# Reshaping a nanobody against a DUF3562 protein

The starting design was a 116-residue nanobody set against a largely helical surface of a DUF3562 domain-containing protein from Rhizobiaceae.

Target sequence: MPLEIDMTSDSFDKMVRFLVDDQAVSNDDIRAAIDELDEDLLTARYRSAPVPFERFRLRKVLRAVALERGVGCQSSNSG

Starting nanobody: QVQLVESGGGLVRTGGSLRLSCAASGSISDLYIFKWYRQAPGLQREWIATILPGGDTIYASSVEGRFTGSRENEETVYLYLNNLEPEDTAVYYCEVFDLSTGASYWGQGTQVTVSS

This is the structural model for those sequences.
Amino acid sequence: MPLEIDMTSDSFDKMVRFLVDDQAVSNDDIRAAIDELDEDLLTARYRSAPVPFERFRLRKVLRAVALERGVGCQSSNSG
Amino acid sequence: QVQLVESGGGLVRTGGSLRLSCAASGSISDLYIFKWYRQAPGLQREWIATILPGGDTIYASSVEGRFTGSRENEETVYLYLNNLEPEDTAVYYCEVFDLSTGASYWGQGTQVTVSS
């Protein structure tokens, strides 16, 4: 069995490709989704609330989509 | 083969709320992406929301803040429509895209009518 990221890498790439190519979703929509995720993550940290792993994965997906589309977005290292 | 069953449409007054649902059956995948669209009479179909595996949702800016998508499980999603206005009157459609196969399937649509 793959040890590191085999399943995750394949699903990740497929989701990124799907969203990059989805003409119904605009660059502004992608940026807004990233901003909303960043705000939710900051709120959870302020409240010391748990955050589902899928939220971090979605953030990675959307940032990858933004990069491929050439969309400017906030790059936060405050984590 | 995947079949989509949409439900939850109806007649509501301005300011009202509805919950739409979309359930996929048949060949089941954990890599389904669900998308909601609507089409008002005489207008082009409008994308509203995309619900990803894991349940996170991306919204069209035209409906952000009023509509909420959620995912109950791998086969079923909801769209909560709040603060409805007459211009939200449309047939609402669900599409599922199976990332594992590349196939796309559509529901029949459910009518939402908002009275003034």
């Amino acid at each position: 069995m793959p040890l590191e990221i085999d399943m995750t890498s394949d699903s990740f790439d497929k989701m990124v490709r799907f969203l990059v190519d989805d003409q119904a979703v605009s660059n502004d929509d992608i940026r807004a989704a990233i901003d909303e995720l960043d705000e939710d993550l900051l709120t959870a940290r302020y409240r010391s609330a748990p955050v589902p792993f899928e939220r971090f994965r979605l953030r990675k997906v959307l940032r990858a989509v933004a990069l491929e589309r050439g969309v400017g977005c906030q790059s936060s290292n405050s984590g | 083969q995947v079949q989509l069953v949409e439900s939850g449409g109806g007649l509501v007054r301005t300011g009202g709320s509805l919950r739409l649902s979309c359930a996929a059956s048949g060949s089941i995948s954990d890599l389904y992406i669900f998308k909601w669209y609507r089409q008002a009479p005489g207008l082009q179909r409008e994308w509203i929301a995309t619900i990803l595996p894991g349940g996170d949702t991306i919204y069209a800016s035209s409906v952000e803040g009023r509509f909420t998508g959620s995912r109950e499980n791998e086969e079923t999603v909801y769209l909560y429509l709040n603060n409805l206005e007459p211009e939200d009157t449309a047939v609402y459609y669900c599409e599922v895209f199976d990332l594992s196969t590349g196939a796309s399937y559509w529901g029949q649509g459910t009518q939402v009518t908002v009275s003034s």

Numbering runs sequentially along each chain, without an antibody scheme. All structures and binding outcomes here were predicted from modelled interfaces, not measured.

The nanobody's Ile33, Lys35, Phe97 and Leu99 gathered around target Phe18, with Lys35 also forming a salt bridge to target Asp22. In CDR2, Leu52, Pro53 and Ile58 met target Leu58, Met15 and Leu19, respectively, while Asp56 paired with target Arg55. Framework Trp47 rested on target Ala24, Val25 and Asp29.

## 1. Lys35Met

Carrying Lys35Met, the nanobody was predicted to attach about as firmly as the starting design. Methionine cannot keep this CDR1 lysine's salt bridge to target Asp22, but the mutant had no reliable pose to explain the tie. Lysine stayed.

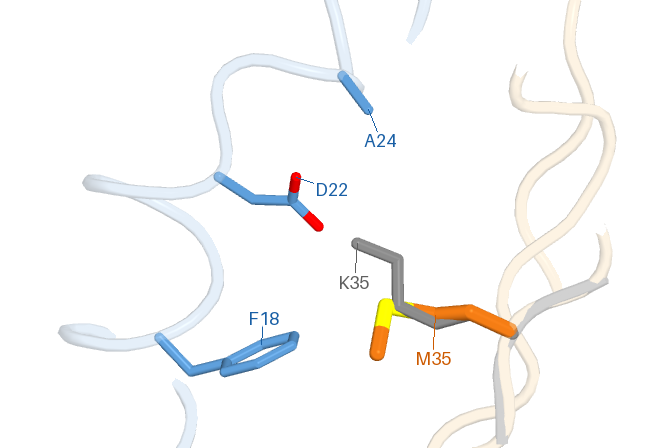
Lys35Met laid onto the earlier pose near target Phe18, Asp22 and Ala24, with the old side chain gray, the new one orange and target residues blue. Only one of the repeated predictions is pictured each time, with dashes for its possible hydrogen bonds; the text follows the consensus of the predictions, so the two can differ.

## 2. Asp56Tyr

Asp56Tyr was predicted to enhance affinity. This CDR2 position gave up its salt bridge to target Arg55, kept touching Leu58, and gained packing against Ala33 and Leu37 plus a hydrogen bond to Glu36. A ring that covers nonpolar surface and carries a hydroxyl apparently suited the site better than a short acid. This became the best design so far.

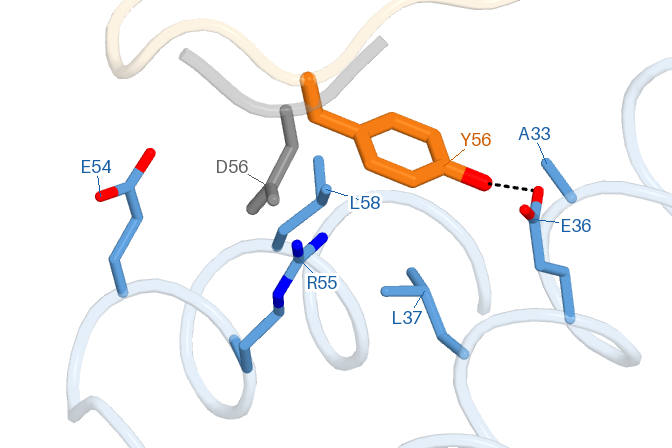
Asp56Tyr with target Ala33, Glu36, Leu37, Arg55 and Leu58.

## 3. Leu99Ala

Leu99Ala yielded a tighter predicted binder and was carried forward. In CDR3, leucine had touched target Lys14, Met15 and Phe18, whereas alanine reached only Met15. The nanobody shifted: its Asp30 formed a salt bridge with target Arg57, though near the like-charged Glu54, and its Leu31 met target Met15. Binder Trp47 and Tyr56 lost some packing. Removing bulk may have allowed a better overall fit.

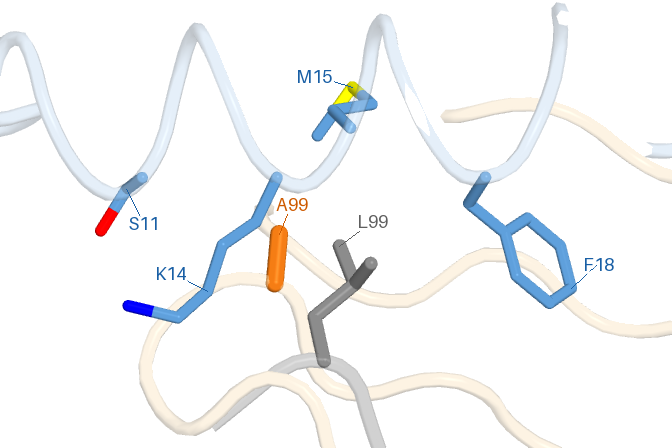
Leu99Ala with target Ser11, Lys14, Met15 and Phe18.

## 4. Leu52Asn + Phe97Tyr + Ala99Tyr + Gly102Met

With Leu52Asn + Phe97Tyr + Ala99Tyr + Gly102Met, predicted binding fell far below the best design so far, and no dependable pose emerged. Asparagine replaced a leucine that had touched target Leu19, Leu58 and Leu62, while three CDR3 side chains grew. Lost hydrophobic packing and crowding were both possible causes.

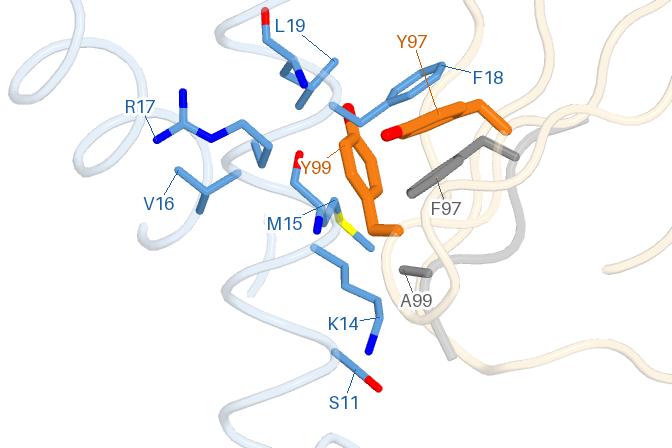
Phe97Tyr and Ala99Tyr laid onto the earlier pose near target Lys14, Met15 and Phe18.

## 5. Ser29Ala

Taken alone, Ser29Ala was expected to bind about as tightly as the best design so far. Neither side chain at this CDR1 position made a lasting target contact. Binder Asp30 moved away from target Glu54 without evident benefit, and serine was retained.

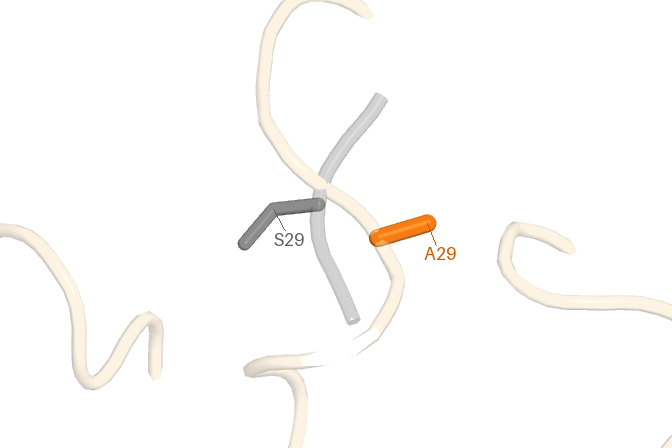
Ser29Ala, with no target residue close enough to be drawn.

## 6. Leu31Phe + Gly54Lys

With Leu31Phe + Gly54Lys in place, modelled binding was far worse. Phenylalanine kept leucine's contact with target Met15 but exchanged Met7 for Ser11. Lysine, replacing a CDR2 glycine that had grazed target Glu54 and Arg55, lay against Glu54 without a salt bridge. Either larger side chain may have fitted poorly, and neither was kept.

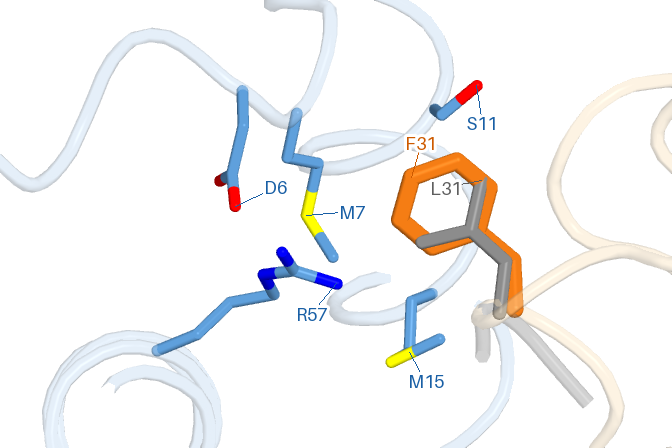
Leu31Phe with target Met7, Ser11, Met15 and Arg57.

## 7. Phe97Thr

Carrying Phe97Thr, the nanobody was predicted to attach far less firmly. Threonine still touched target Phe18 but no longer reached Lys14. The binder's Asp30 salt bridge and Ile33 contact with target Met15 also disappeared, despite added packing by Trp47 and Tyr56. The broad CDR3 ring probably helped seat the whole interface.

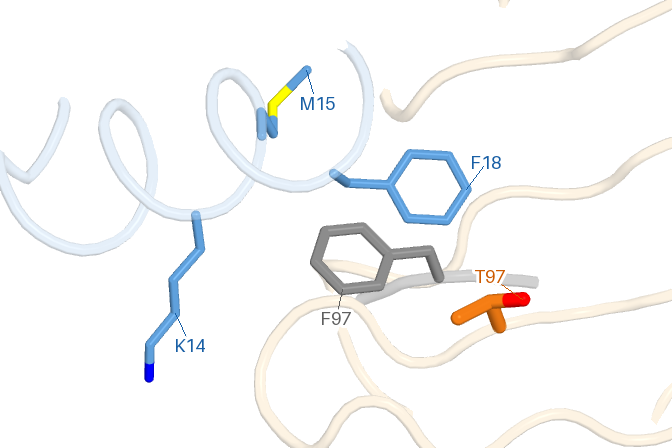
Phe97Thr with target Lys14, Met15 and Phe18.

## 8. Leu52Ile + Tyr56Ala + Phe97Glu + Ser100Gly

Leu52Ile + Tyr56Ala + Phe97Glu + Ser100Gly was predicted to reduce affinity sharply, and its pose was uncertain. Alanine removed the hydroxyl that had bonded to target Glu36, and glutamate put a charge where a ring had met target Phe18. Losing both aromatics was a plausible cause, although the four substitutions could not be separated.

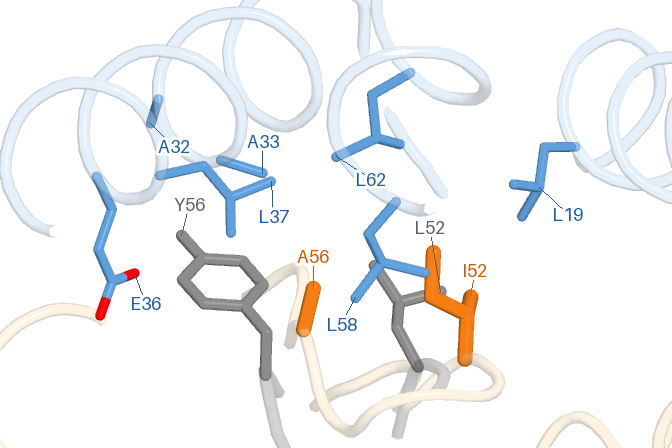
Leu52Ile and Tyr56Ala with target Leu19, Ala33, Glu36, Leu58 and Leu62.

## 9. Pro53Val + Gly102Tyr

Pro53Val + Gly102Tyr yielded a much looser predicted binder. Valine preserved proline's contact with target Met15, and tyrosine reached target Phe18. Binder Trp47 and Tyr56 gained packing, but Leu31 lost target Met15 and Leu52 lost target Leu62. These mixed changes did not clearly explain so large a drop.

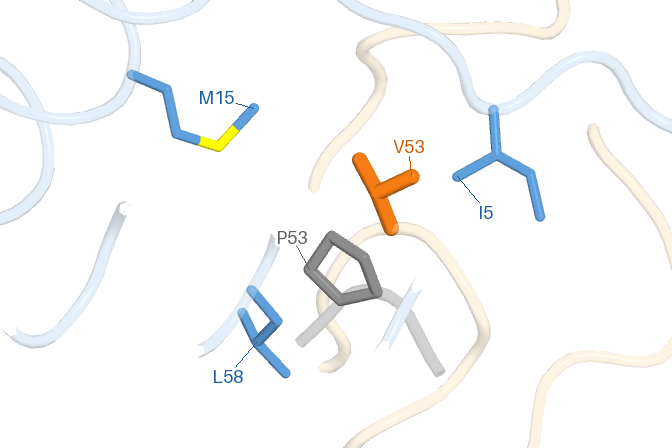
Pro53Val with target Ile5, Met15 and Leu58.

## 10. Phe97Arg

With Phe97Arg, predicted binding went down steeply, and the model found no trustworthy pose. Arginine brought a positive charge to a site beside target Lys14 and removed the ring lying against target Phe18. Together with the threonine mutant, this suggested a need for a large nonpolar side chain.

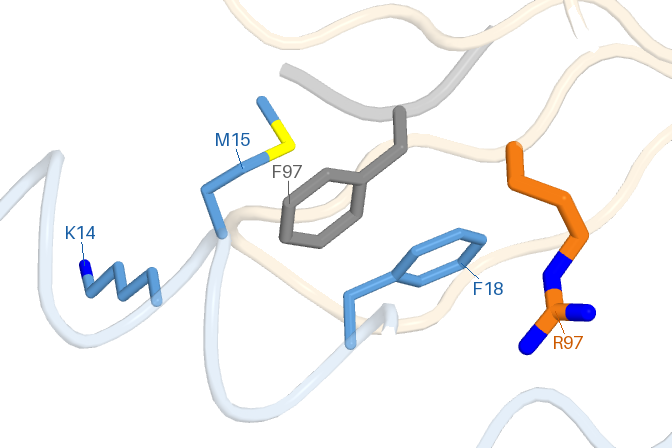
Phe97Arg with target Lys14, Met15 and Phe18.

## 11. Pro53Ile + Tyr56Asp

Pro53Ile + Tyr56Asp was expected to bind far less tightly than the best design so far. Isoleucine kept the contact with target Met15, while aspartate traded the hydrogen bond to target Glu36 for the original Arg55 salt bridge. The pose shifted, restoring some starting contacts but breaking binder Asp30's pairing with target Arg57. Given mutant 2, losing tyrosine was the likelier cause.

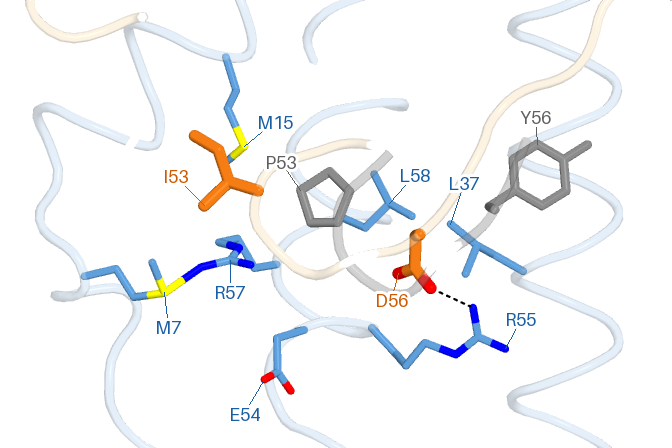
Pro53Ile and Tyr56Asp with target Met15, Leu37, Arg55 and Leu58.

## 12. Ile28Ser + Ile58Phe

With Ile28Ser + Ile58Phe in place, modelled binding improved, and both were carried forward. Position 28 made no persistent contact before or after. In CDR2, phenylalanine kept isoleucine's contacts with target Val25 and Asp29 and extended to Ala33, while binder Trp47 regained target Val25. Wider coverage by the ring may explain the gain, though it was not tested alone.

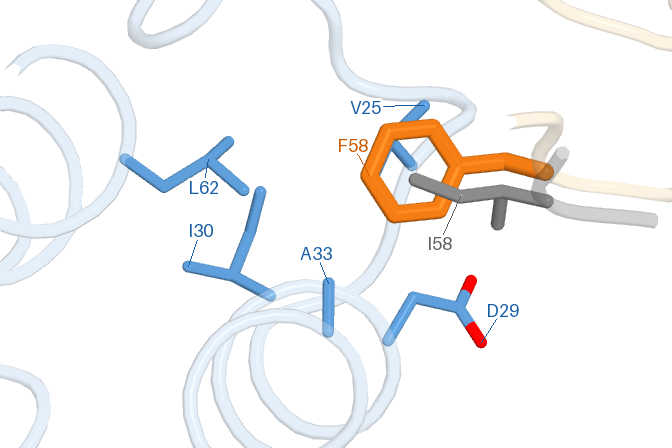
Ile58Phe with target Val25, Asp29, Ile30, Ala33 and Leu62.

## 13. Asp30Ser + Leu52Gly + Glu95Ser + Gly102Asp

Carrying Asp30Ser + Leu52Gly + Glu95Ser + Gly102Asp, the nanobody was predicted to attach far less firmly. It lost Asp30's salt bridge to target Arg57, Leu52's packing on target Leu19 and Leu58, and Glu95's light touch on target Phe18. New contacts from Asp102 to target Lys14 and Phe58 to target Leu62 did not compensate. Glycine at 52 may have left a hydrophobic gap.

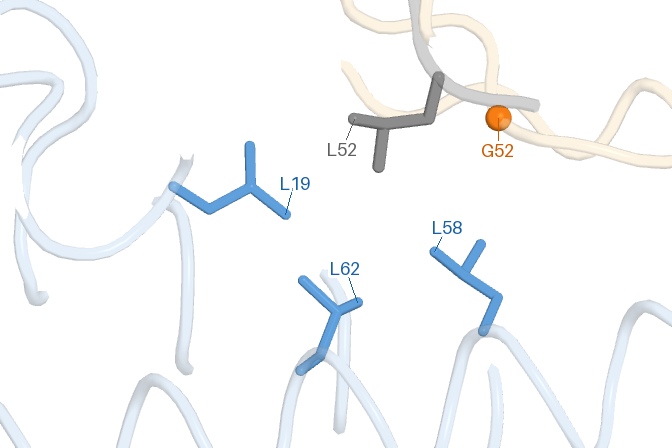
Leu52Gly with target Leu19, Leu58 and Leu62.

## 14. Leu31Ile + Pro53Ile + Gly55Asn + Thr57Val

Leu31Ile + Pro53Ile + Gly55Asn + Thr57Val was predicted to enhance affinity and became the best design so far. Ile31 kept target Met7 and Met15 but released Arg57. Where proline had by now only brushed the target, Ile53 lay against Met15, Arg57 and Leu58. Binder Gly54 gained a backbone hydrogen bond to target Arg55, which Asn55 grazed, while Val57 made no steady contact. Fuller CDR2 packing plausibly helped, but the credit belonged to the set.

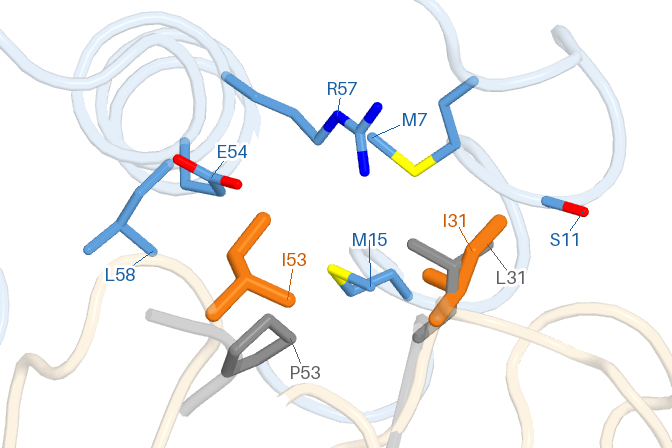
Leu31Ile and Pro53Ile with target Met7, Met15, Arg57 and Leu58.

## 15. Ile31Glu

Ile31Glu yielded a binder predicted to be roughly equivalent to the best design so far. Glutamate lost target Met7, kept Met15 and formed a salt bridge with Arg57. The charge pair apparently offset the lost packing, and isoleucine stayed.

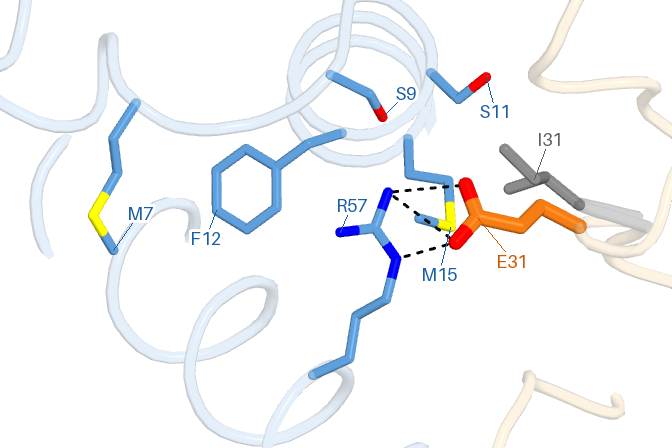
Ile31Glu with target Met7, Met15 and Arg57.

## 16. Ile31Asn + Ile33Leu + Phe97Tyr + Ala99Phe

With Ile31Asn + Ile33Leu + Phe97Tyr + Ala99Phe, predicted binding went down. Asn31 exchanged both target methionines for a hydrogen bond to Arg57. Leu33 lost target Met15 and Leu19, and Tyr97 lost target Lys14, leaving each with only Phe18. Phe99 touched the same three residues as the original leucine. Thinner CDR1 packing or renewed bulk at 99 may have been responsible.

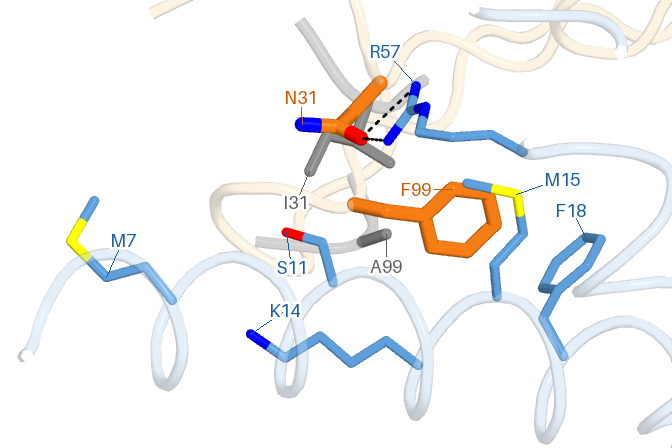
Ile31Asn and Ala99Phe with target Met7, Lys14, Met15, Phe18 and Arg57.

## What the predictions favor

The best design overall was mutant 14, carrying Ile28Ser + Leu31Ile + Pro53Ile + Gly55Asn + Asp56Tyr + Thr57Val + Ile58Phe + Leu99Ala. It had a confidently modelled interface and was predicted to bind far better than the start.

Final nanobody: QVQLVESGGGLVRTGGSLRLSCAASGSSSDIYIFKWYRQAPGLQREWIATILIGNYVFYASSVEGRFTGSRENEETVYLYLNNLEPEDTAVYYCEVFDASTGASYWGQGTQVTVSS

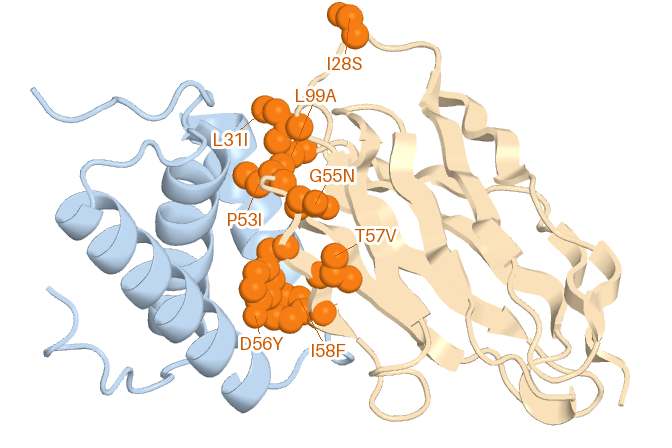
The final complex, with the target pale blue, the binder pale orange and side chains that differ from the start as orange spheres.

The predictions favored hydrophobic coverage of target Met15, Phe18, Leu19 and Leu58, supplied by binder Ile33, Leu52, Ile53 and Phe97. Single substitutions gave the clearest preferences: phenylalanine at 97 against target Phe18, a small residue at 99 beside Met15, and tyrosine at 56 to cover Ala33 and bond with Glu36. Phenylalanine at 58, near target Val25 and Ala33, had support only as part of a pair. Position 31 accepted either isoleucine or glutamate.

The predictions argued against a small or charged residue at 97 and, less directly, against stripping Leu52 or enlarging positions 54, 99 and 102. Salt bridges were not automatically an advantage, and a side chain with fewer contacts could be the better choice when the rest of the nanobody settled more favorably around it.